User: The target is a bacterial pentapeptide repeat-containing protein.

Target sequence: MEKMRLDGANLQRANFSYAIMQLVNLKGADLMLANLEGAHMHAANLQEANLMLANMQKINLLDADLSGANLQGANLSGAILIKAKFDGATWTDGRICAPGSIGKCL

Starting nanobody: QVQLVESGGGLVQAGDSLRLSCAASGLTSNDWLMGWFRQAPGREREFVASIDWSGEPTYGTDSVKGRFAISRDNAKNTMYLQMNSLKPEDTAVYYCAAVNRRLGRRGRLYWGQGTQVTVSS

Predicted starting complex, target first:
């Protein structure tokens, strides 16, 4: 799955728990309710993705780009967010992340 | 306009059951997913369960799975959460939520006002 092009794909409810997905292109993908628990998504492109209600517990998002993604209702407990970009994302509580949101939603 | 109204919360003893209801209006198609979240004091809001129009459920954690059952009555636009074997750690405000699945990343979660569930030991 690493480096795979899945941009714009409909992946609702897909199970990627603990999957190896570094550098995957998921720009604009629909991952609502997907299970991403423990997935390895270092440097993945999740720009503008729909991650509403996704299980993202323990996900590794080191250096991932989530700019403009919708994270409403997602579970990020235990996630690794170091250097992850969240500019313009909709956070788990519905707030919009400010420019410069690196590793956290400002 | 989507509106969600929770009911059925209350104060109960450990081991008791409660049934929460969420009455919805404005859900005029089969594209709407409904769900329950909960938030204990000082904790982040946590996904409990969701159910689509076909009745397919998704549960948030193993500790909820097997004790809680989500259902929906599409004719009444009402979703339910049957909570059995309640524990003090289930104490939280429980929120009904809904989202139109056709809207993709532009979708919005609509929220109810919440209903308090308190489980005494």
């Amino acid at each position: 799955m690493e480096k795979m092009r899945l941009d714009g794909a409909n992946l609702q409810r897909a199970n990627f728990s603990y999957a190896i997905m570094q550098l995957v292109n998921l720009k604009g993908a629909d991952l609502m309710l997907a299970n991403l628990e423990g997935a390895h998504m270092h440097a993945a492109n999740l720009q503008e993705a729909n991650l509403m209600l996704a299980n993202m517990q323990k996900i590794n998002l080191l250096d991932a780009d989530l700019s403009g993604a919708n994270l409403q209702g997602a579970n990020l407990s235990g996630a690794i967010l170091i250097k992850a970009k969240f500019d313009g994302a909709t956070w788990t509580d519905g707030r919009i992340c400010a420019p410069g949101s690196i590793g956290k939603c400002l | 306009q989507v509106q969600l109204v929770e009911s059925g919360g209350g104060l109960v003893q450990a081991g008791d059951s409660l049934r929460l209801s969420c009455a919805a209006s404005g859900l005029t198609s089969n594209d709407w997913l409904m769900g329950w979240f909960r938030q204990a004091p000082g904790r982040e809001r946590e996904f409990v369960a969701s159910i689509d129009w076909s009745g397919e459920p998704t549960y948030g954690t193993d500790s909820v799975k097997g004790r809680f059952a989500i259902s929906r009555d599409n004719a009444k636009n009402t979703m339910y959460l049957q909570m059995n074997s309640l524990k003090p750690e289930d104490t939280a405000v429980y929120y009904c939520a809904a989202v139109n699945r056709r809207l993709g990343r532009r979708g919005r979660l609509y929220w109810g006002q919440g209903t308090q569930v308190t489980v005494s030991s």

Expert: Every structure and effect described here is computed, by comparing predicted interfaces, and none is measured.

User: What does R105P in the binder's CDR3 do?

Expert: R105P is expected to reduce affinity. R105 lies against target E48 and N50, hydrogen-bonds to the E48 backbone, and uses its own backbone to bond with target N70. The proline candidate has no reliably predicted binding position, so its contacts are unknown. Proline's rigid ring and missing amide hydrogen may suit this stretch poorly. The starting design remains the incumbent, meaning the best so far.

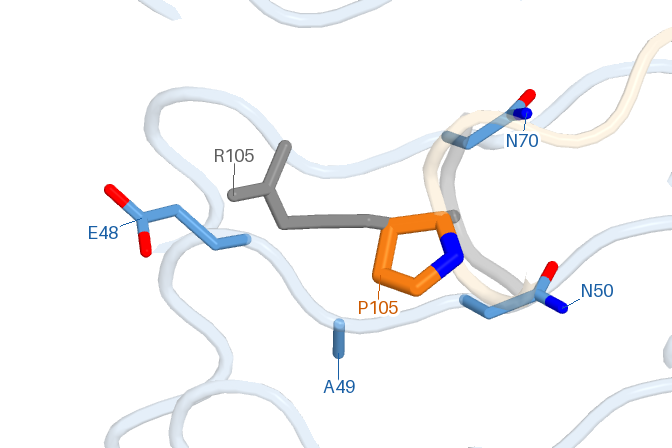
R105P near target E48, N50 and N70, with the old side chain gray, the new one orange and target residues blue. The close-ups each come from a single predicted structure, whose polar contacts are dashed; the text follows the consensus of the predictions, so the two can differ.

User: How about L109V, also in CDR3?

Expert: This mutation is expected to enhance affinity greatly. Leucine touches target M52 and Q72 and makes a backbone hydrogen bond to Q72. Valine keeps all of that and adds target L53, suggesting that a shorter, branched side chain fits this hydrophobic patch better. Farther away, target R13 gains packing from binder L33 and hydrogen bonding from binder S50, while losing its salt bridge with binder E56. L109V is carried forward.

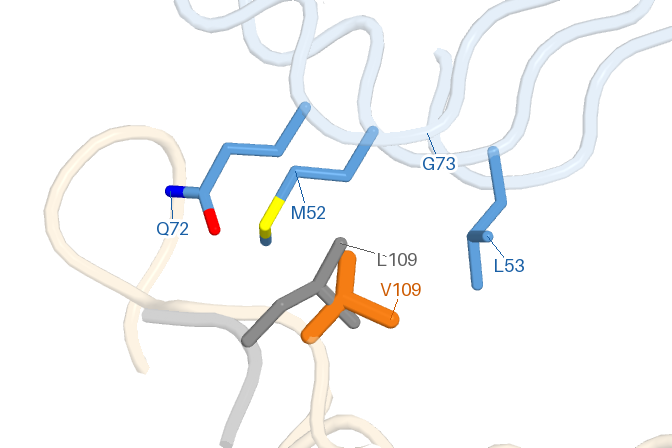
L109V beside target M52, L53 and Q72.

User: What happens with T58Y/R105N?

Expert: Predicted affinity is about the same, so the incumbent stays. In CDR2, T58 hydrogen-bonds to target R13, whereas Y58 rests against R13 and bonds to its backbone. N105 gives up packing against target N50 but extends its hydrogen bonding to the backbone of target A49 and G68. Binder L33 and S50 lose their R13 contacts, so gains and losses may cancel.

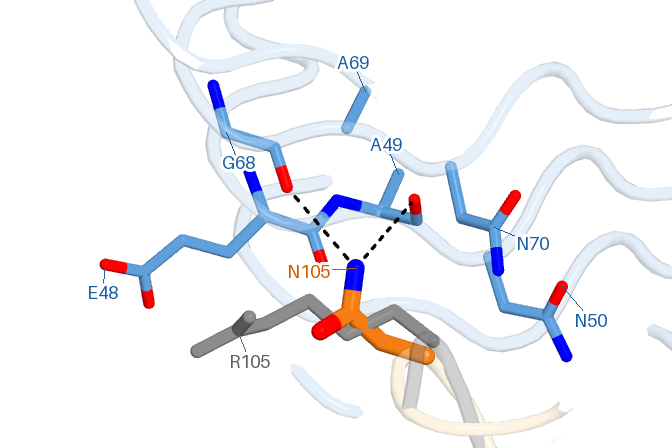
R105N among target E48, A49, N50, G68 and N70.

User: And R101K in CDR3?

Expert: R101K is expected to leave affinity essentially unchanged and is not kept. In the incumbent, R101 bonds to target Q12 through its backbone, and lysine does the same, which probably explains why the swap matters so little.

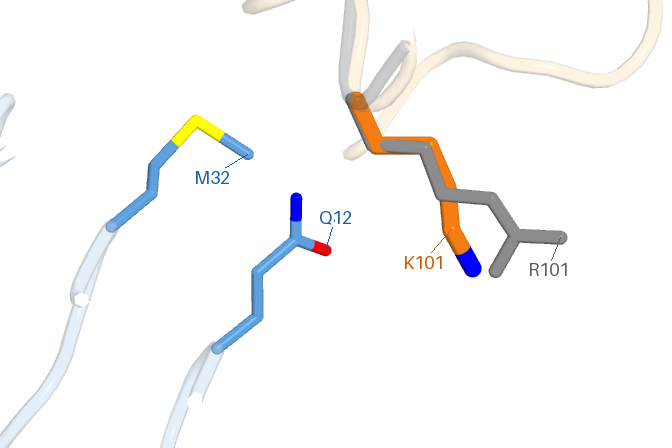
R101K near target Q12 and M32.

User: What does R101N/R105N give?

Expert: The pair is expected to enhance affinity and becomes part of the incumbent. N101 reaches target Q12 with its side chain in place of its backbone. N105 preserves the arginine's contacts with target E48, N50 and N70 and adds a hydrogen bond to the backbone of target G68. Binder S50 and T58 stop hydrogen-bonding to target R13. Short amides plausibly suit these polar loops, though neither mutation can be credited alone.

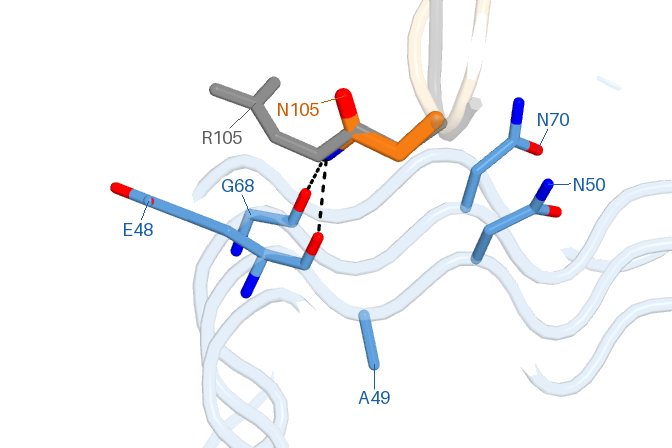
R105N with target E48, N50, G68 and N70.

User: How does S50L/T58S/G104N fare?

Expert: It is expected to reduce affinity sharply, leaving the incumbent in place. In CDR2, L50 packs against target L33, which serine only grazes, but S58 loses threonine's packing against target R13. Binder D52 also stops packing there, and binder E56 loses its backbone bond to R13. In CDR3, N104 only brushes target N50 and M52, as glycine does. A looser hold on R13 may contribute, but the mutations' effects cannot be separated.

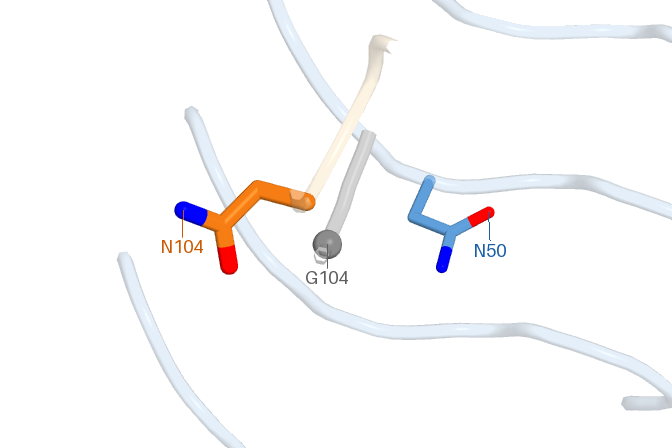
G104N next to target N50.

User: What about T58Y alone?

Expert: No real change in affinity is expected, and the incumbent stands. Tyrosine lies against target R13 just as threonine does. Binder D52 loses its salt bridge and packing with R13, and binder L33 loses contact with target M32. The broad aromatic ring may make up for those losses.

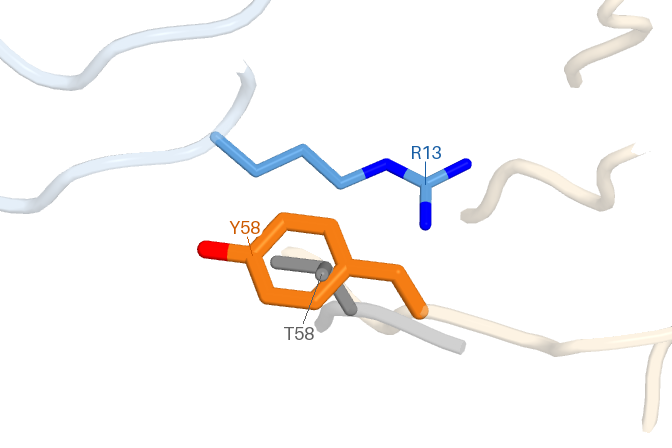
T58Y beside target R13.

User: What is the prediction for S50H/N101V?

Expert: This candidate is expected to reduce affinity substantially and is set aside. H50 hydrogen-bonds to target R13 and packs against it and target L33, far more contact than serine makes. V101 touches target M32 but can bond to target Q12 only through its backbone. Elsewhere, despite some gains, binder L33, F47 and D52 lose packing against target M32, L33 and R13, respectively. The new contacts may come at the cost of more useful ones.

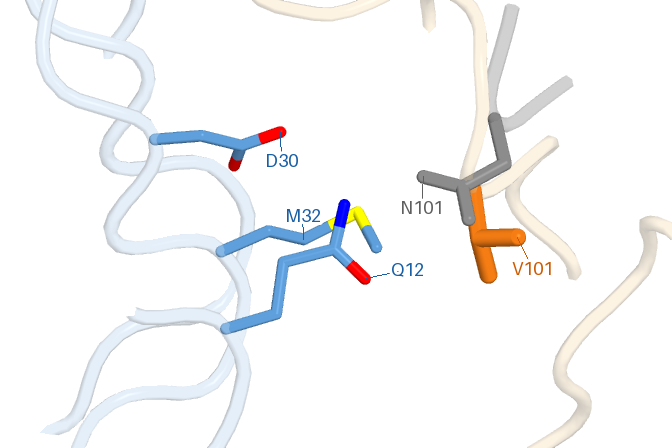
N101V near target Q12, D30 and M32.

User: And V99I/V109F, both in CDR3?

Expert: Together they are expected to reduce affinity greatly, so both valines stay. V99 sits against target M32 and M52, and V109 against target M52, L53 and Q72. The candidate's placement is too uncertain to read contacts from. Both replacements are hydrophobic but larger, so crowding around M52 is a reasonable guess.

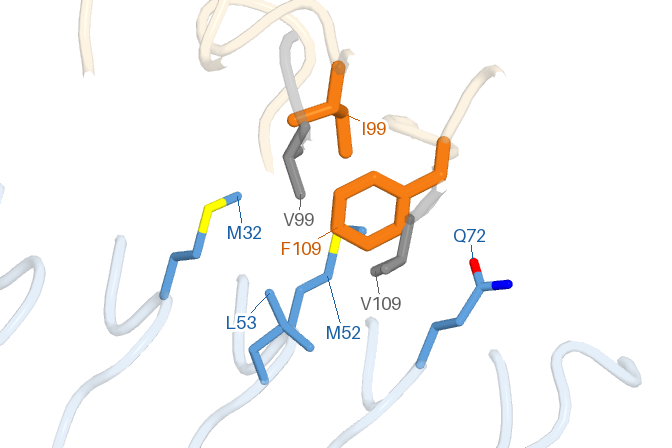
V99I/V109F with target M32, M52, L53 and Q72.

User: What comes of L33F/N105A/G107E?

Expert: A large reduction in affinity is expected, and the incumbent holds. Binder L33, in CDR1, touches target R13, M32 and L33. N105 bonds to the backbone of target E48 and G68, while the G107 backbone bonds to target N70 and Q72. No dependable binding arrangement emerges for the candidate. Alanine cannot make asparagine's side-chain bonds and the other mutations add bulk, so any of them could be responsible.

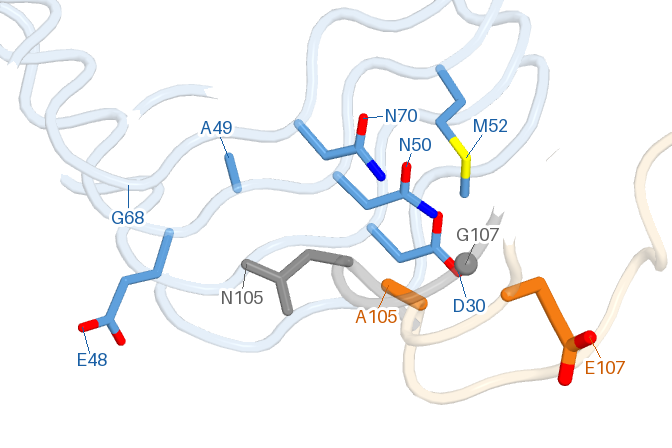
N105A/G107E near target E48, N50, M52, G68 and N70.

User: How about S50R/D52E in CDR2?

Expert: These mutations are expected to reduce affinity markedly and are dropped. Unlike serine, R50 packs against target R13 and L33, but it brings a positive charge close to R13. E52 retains the aspartate's salt bridge to R13 without its packing, and binder E56 loses its backbone bond there. Repulsion between the arginines is a plausible contributor.

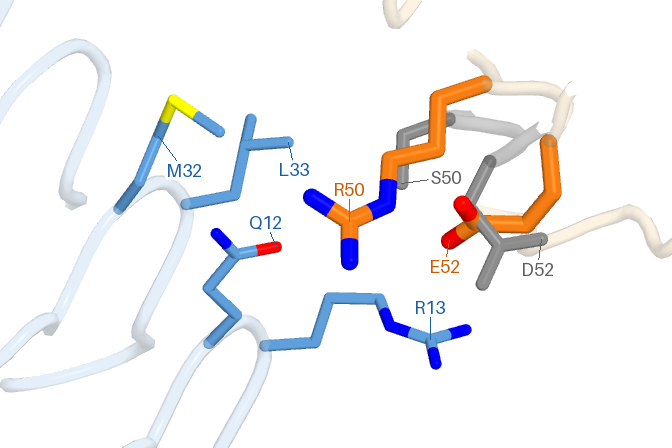
S50R/D52E beside target Q12, R13, M32 and L33.

User: What does T58P/R108K/V109I do?

Expert: It is expected to reduce affinity by a wide margin, so nothing is carried forward. P58 loses threonine's contact with target R13. Binder Y59 picks up packing there, but D52's packing and E56's backbone bond disappear. In CDR3, K108 only skims target M52 and Q72, like the arginine. I109 keeps target L53 and Q72 but loses M52. The damage could arise around R13, M52 or both.

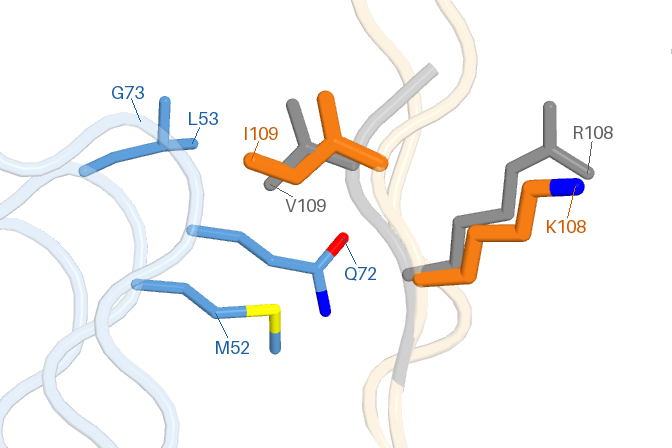
R108K/V109I near target M52, L53 and Q72.

User: What is expected of L33K/V99N/N101R?

Expert: It is expected to reduce affinity greatly and is discarded. In the incumbent, binder L33 and V99 together cover target R13, M32, L33 and M52, and N101 bonds to target Q12. The candidate cannot be placed with confidence, so its contacts are unknown. Polar residues facing a hydrophobic patch, and positive charges near R13, are possible causes.

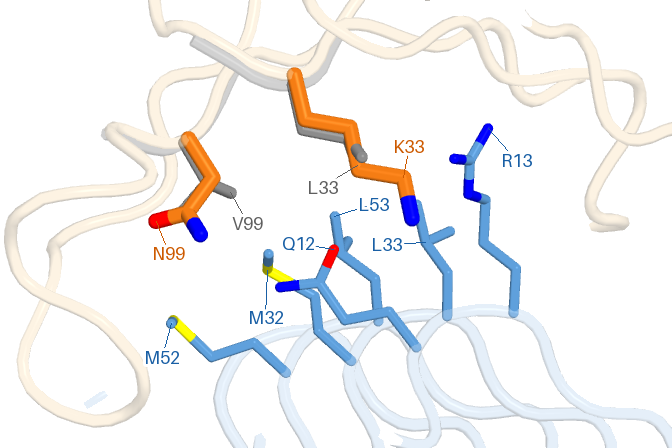
L33K/V99N laid onto the incumbent's pose, near target R13, M32, L33 and M52.

User: And N30D in CDR1?

Expert: Affinity is expected to hold roughly steady, and the incumbent is retained. Neither asparagine nor aspartate makes lasting contact with the target, which likely explains the tolerance. Binder T58 gains a hydrogen bond to target R13 without any evident benefit.

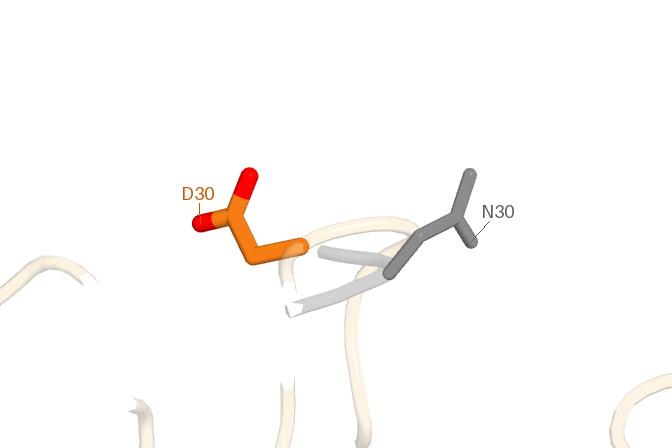
N30D, with no target residue close enough to draw.

User: What happens with G104L?

Expert: On its own, G104L is expected to reduce affinity severely, so glycine stays. G104 hardly meets target N50 and M52. L104 gains a backbone bond to N50, and binder T58 gains a hydrogen bond to target R13, but binder G107 loses its bond to target Q72 and binder D52 its packing against R13. Glycine may permit a loop shape that larger residues disturb, making it important despite so little direct contact.

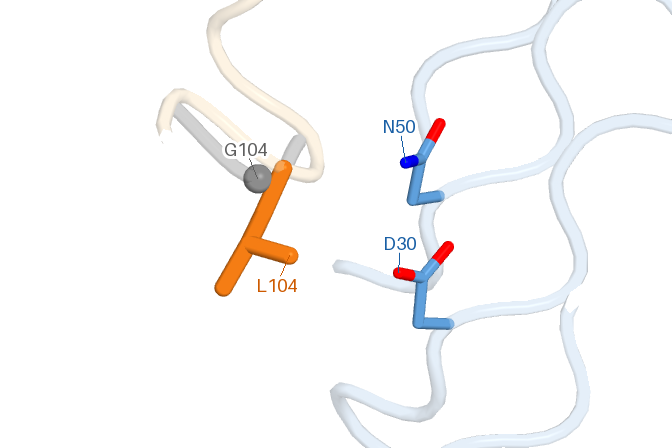
G104L near target D30 and N50.

User: What about G107E by itself?

Expert: G107E is expected to reduce affinity greatly, and it is not adopted. Glutamate adds packing against target M52 and keeps the backbone bond to target N70, but loses the one to target Q72. Binder N105 also stops packing against target E48. As with G104L, adding a side chain seems to disturb how the CDR3 backbone lies along the target.

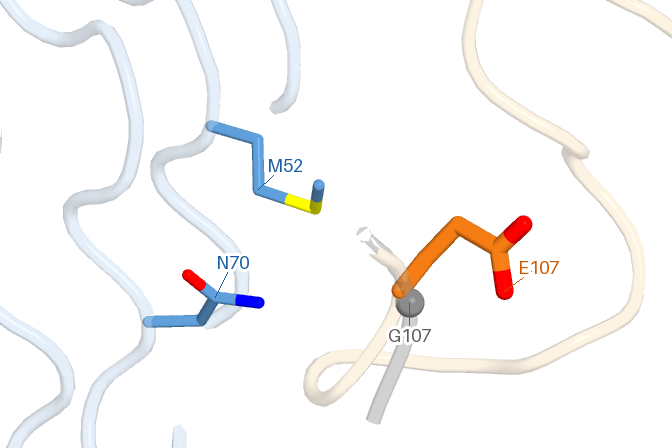
G107E beside target M52 and N70.

User: How does S50D/E56P/T58Y compare?

Expert: This CDR2 candidate is expected to enhance affinity and becomes the incumbent. Where serine makes only glancing contact, D50 forms a salt bridge with target R13 and packs against target L33. Y58 maintains packing against R13, while P56 gives up the glutamate's backbone bond to it. Binder D52 loses its salt bridge and packing with R13, and binder L33 loses target M32. Since T58Y alone is predicted to be neutral, the new salt bridge is a plausible explanation, but S50D is not isolated from its partners.

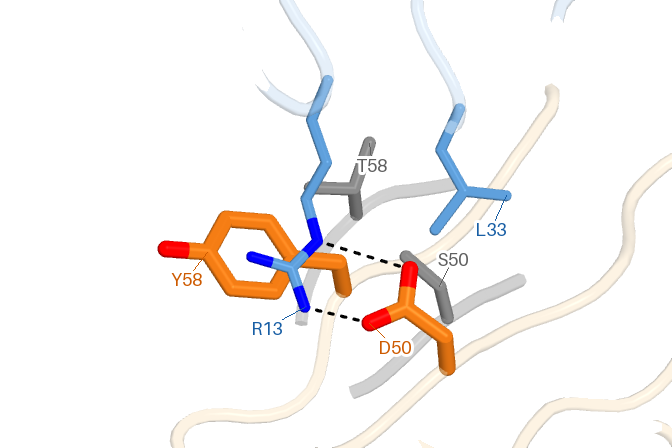
S50D/T58Y with target R13 and L33.

User: And L33I/R108K/V109T?

Expert: The combination is expected to reduce affinity strongly, so the incumbent stays. Binder I33 touches target L33 as leucine does, and K108 remains marginal. T109 holds on to target L53 and Q72 but loses M52. New contacts from binder V99 to target L53 and binder G104 to target N50 do not compensate. Threonine resembles valine in shape, but its hydroxyl may suit the hydrophobic patch poorly, although the other mutations could share the blame.

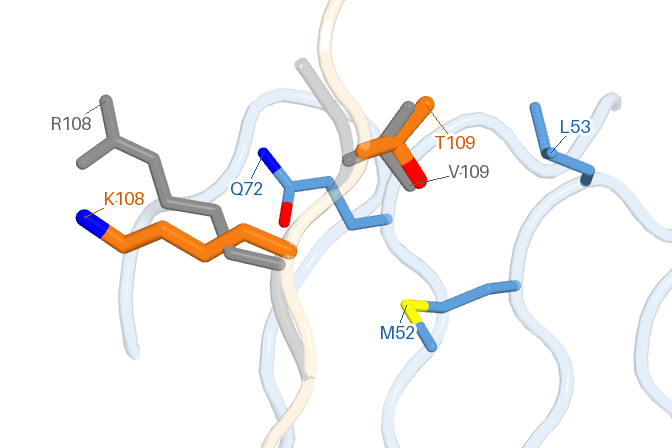
R108K/V109T near target M52, L53 and Q72.

User: Which design is best overall?

Expert: The one carrying S50D/E56P/T58Y/R101N/R105N/L109V, which is expected to enhance affinity greatly over the start and has a confidently predicted interface.

Final sequence: QVQLVESGGGLVQAGDSLRLSCAASGLTSNDWLMGWFRQAPGREREFVADIDWSGPPYYGTDSVKGRFAISRDNAKNTMYLQMNSLKPEDTAVYYCAAVNNRLGNRGRVYWGQGTQVTVSS

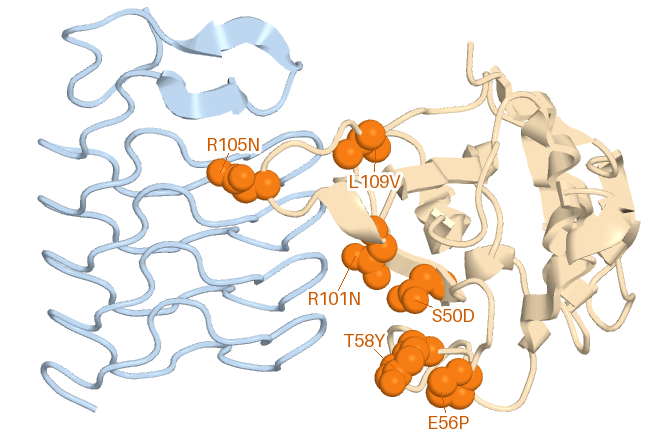
The final complex, with the target pale blue, the binder pale orange and the mutated side chains as orange spheres.

User: What does this target want from a binder?

Expert: The predictions favor compact hydrophobic residues against target M32, M52 and L53, namely valines at binder 99 and 109, supported by framework F37 and W111. Binder L33 and F47 cover target L33. The favored CDR2 meets target R13 with an aspartate at binder 50, with Y58 packing alongside. Asparagines at binder 101 and 105, taken together, appear to suit target Q12 and the backbone of target E48 and G68. The predictions argue against replacing binder G104 or G107, and against proline at 105. Less directly, they also disfavor bulkier or polar residues at 99 and 109, and positive charge beside target R13.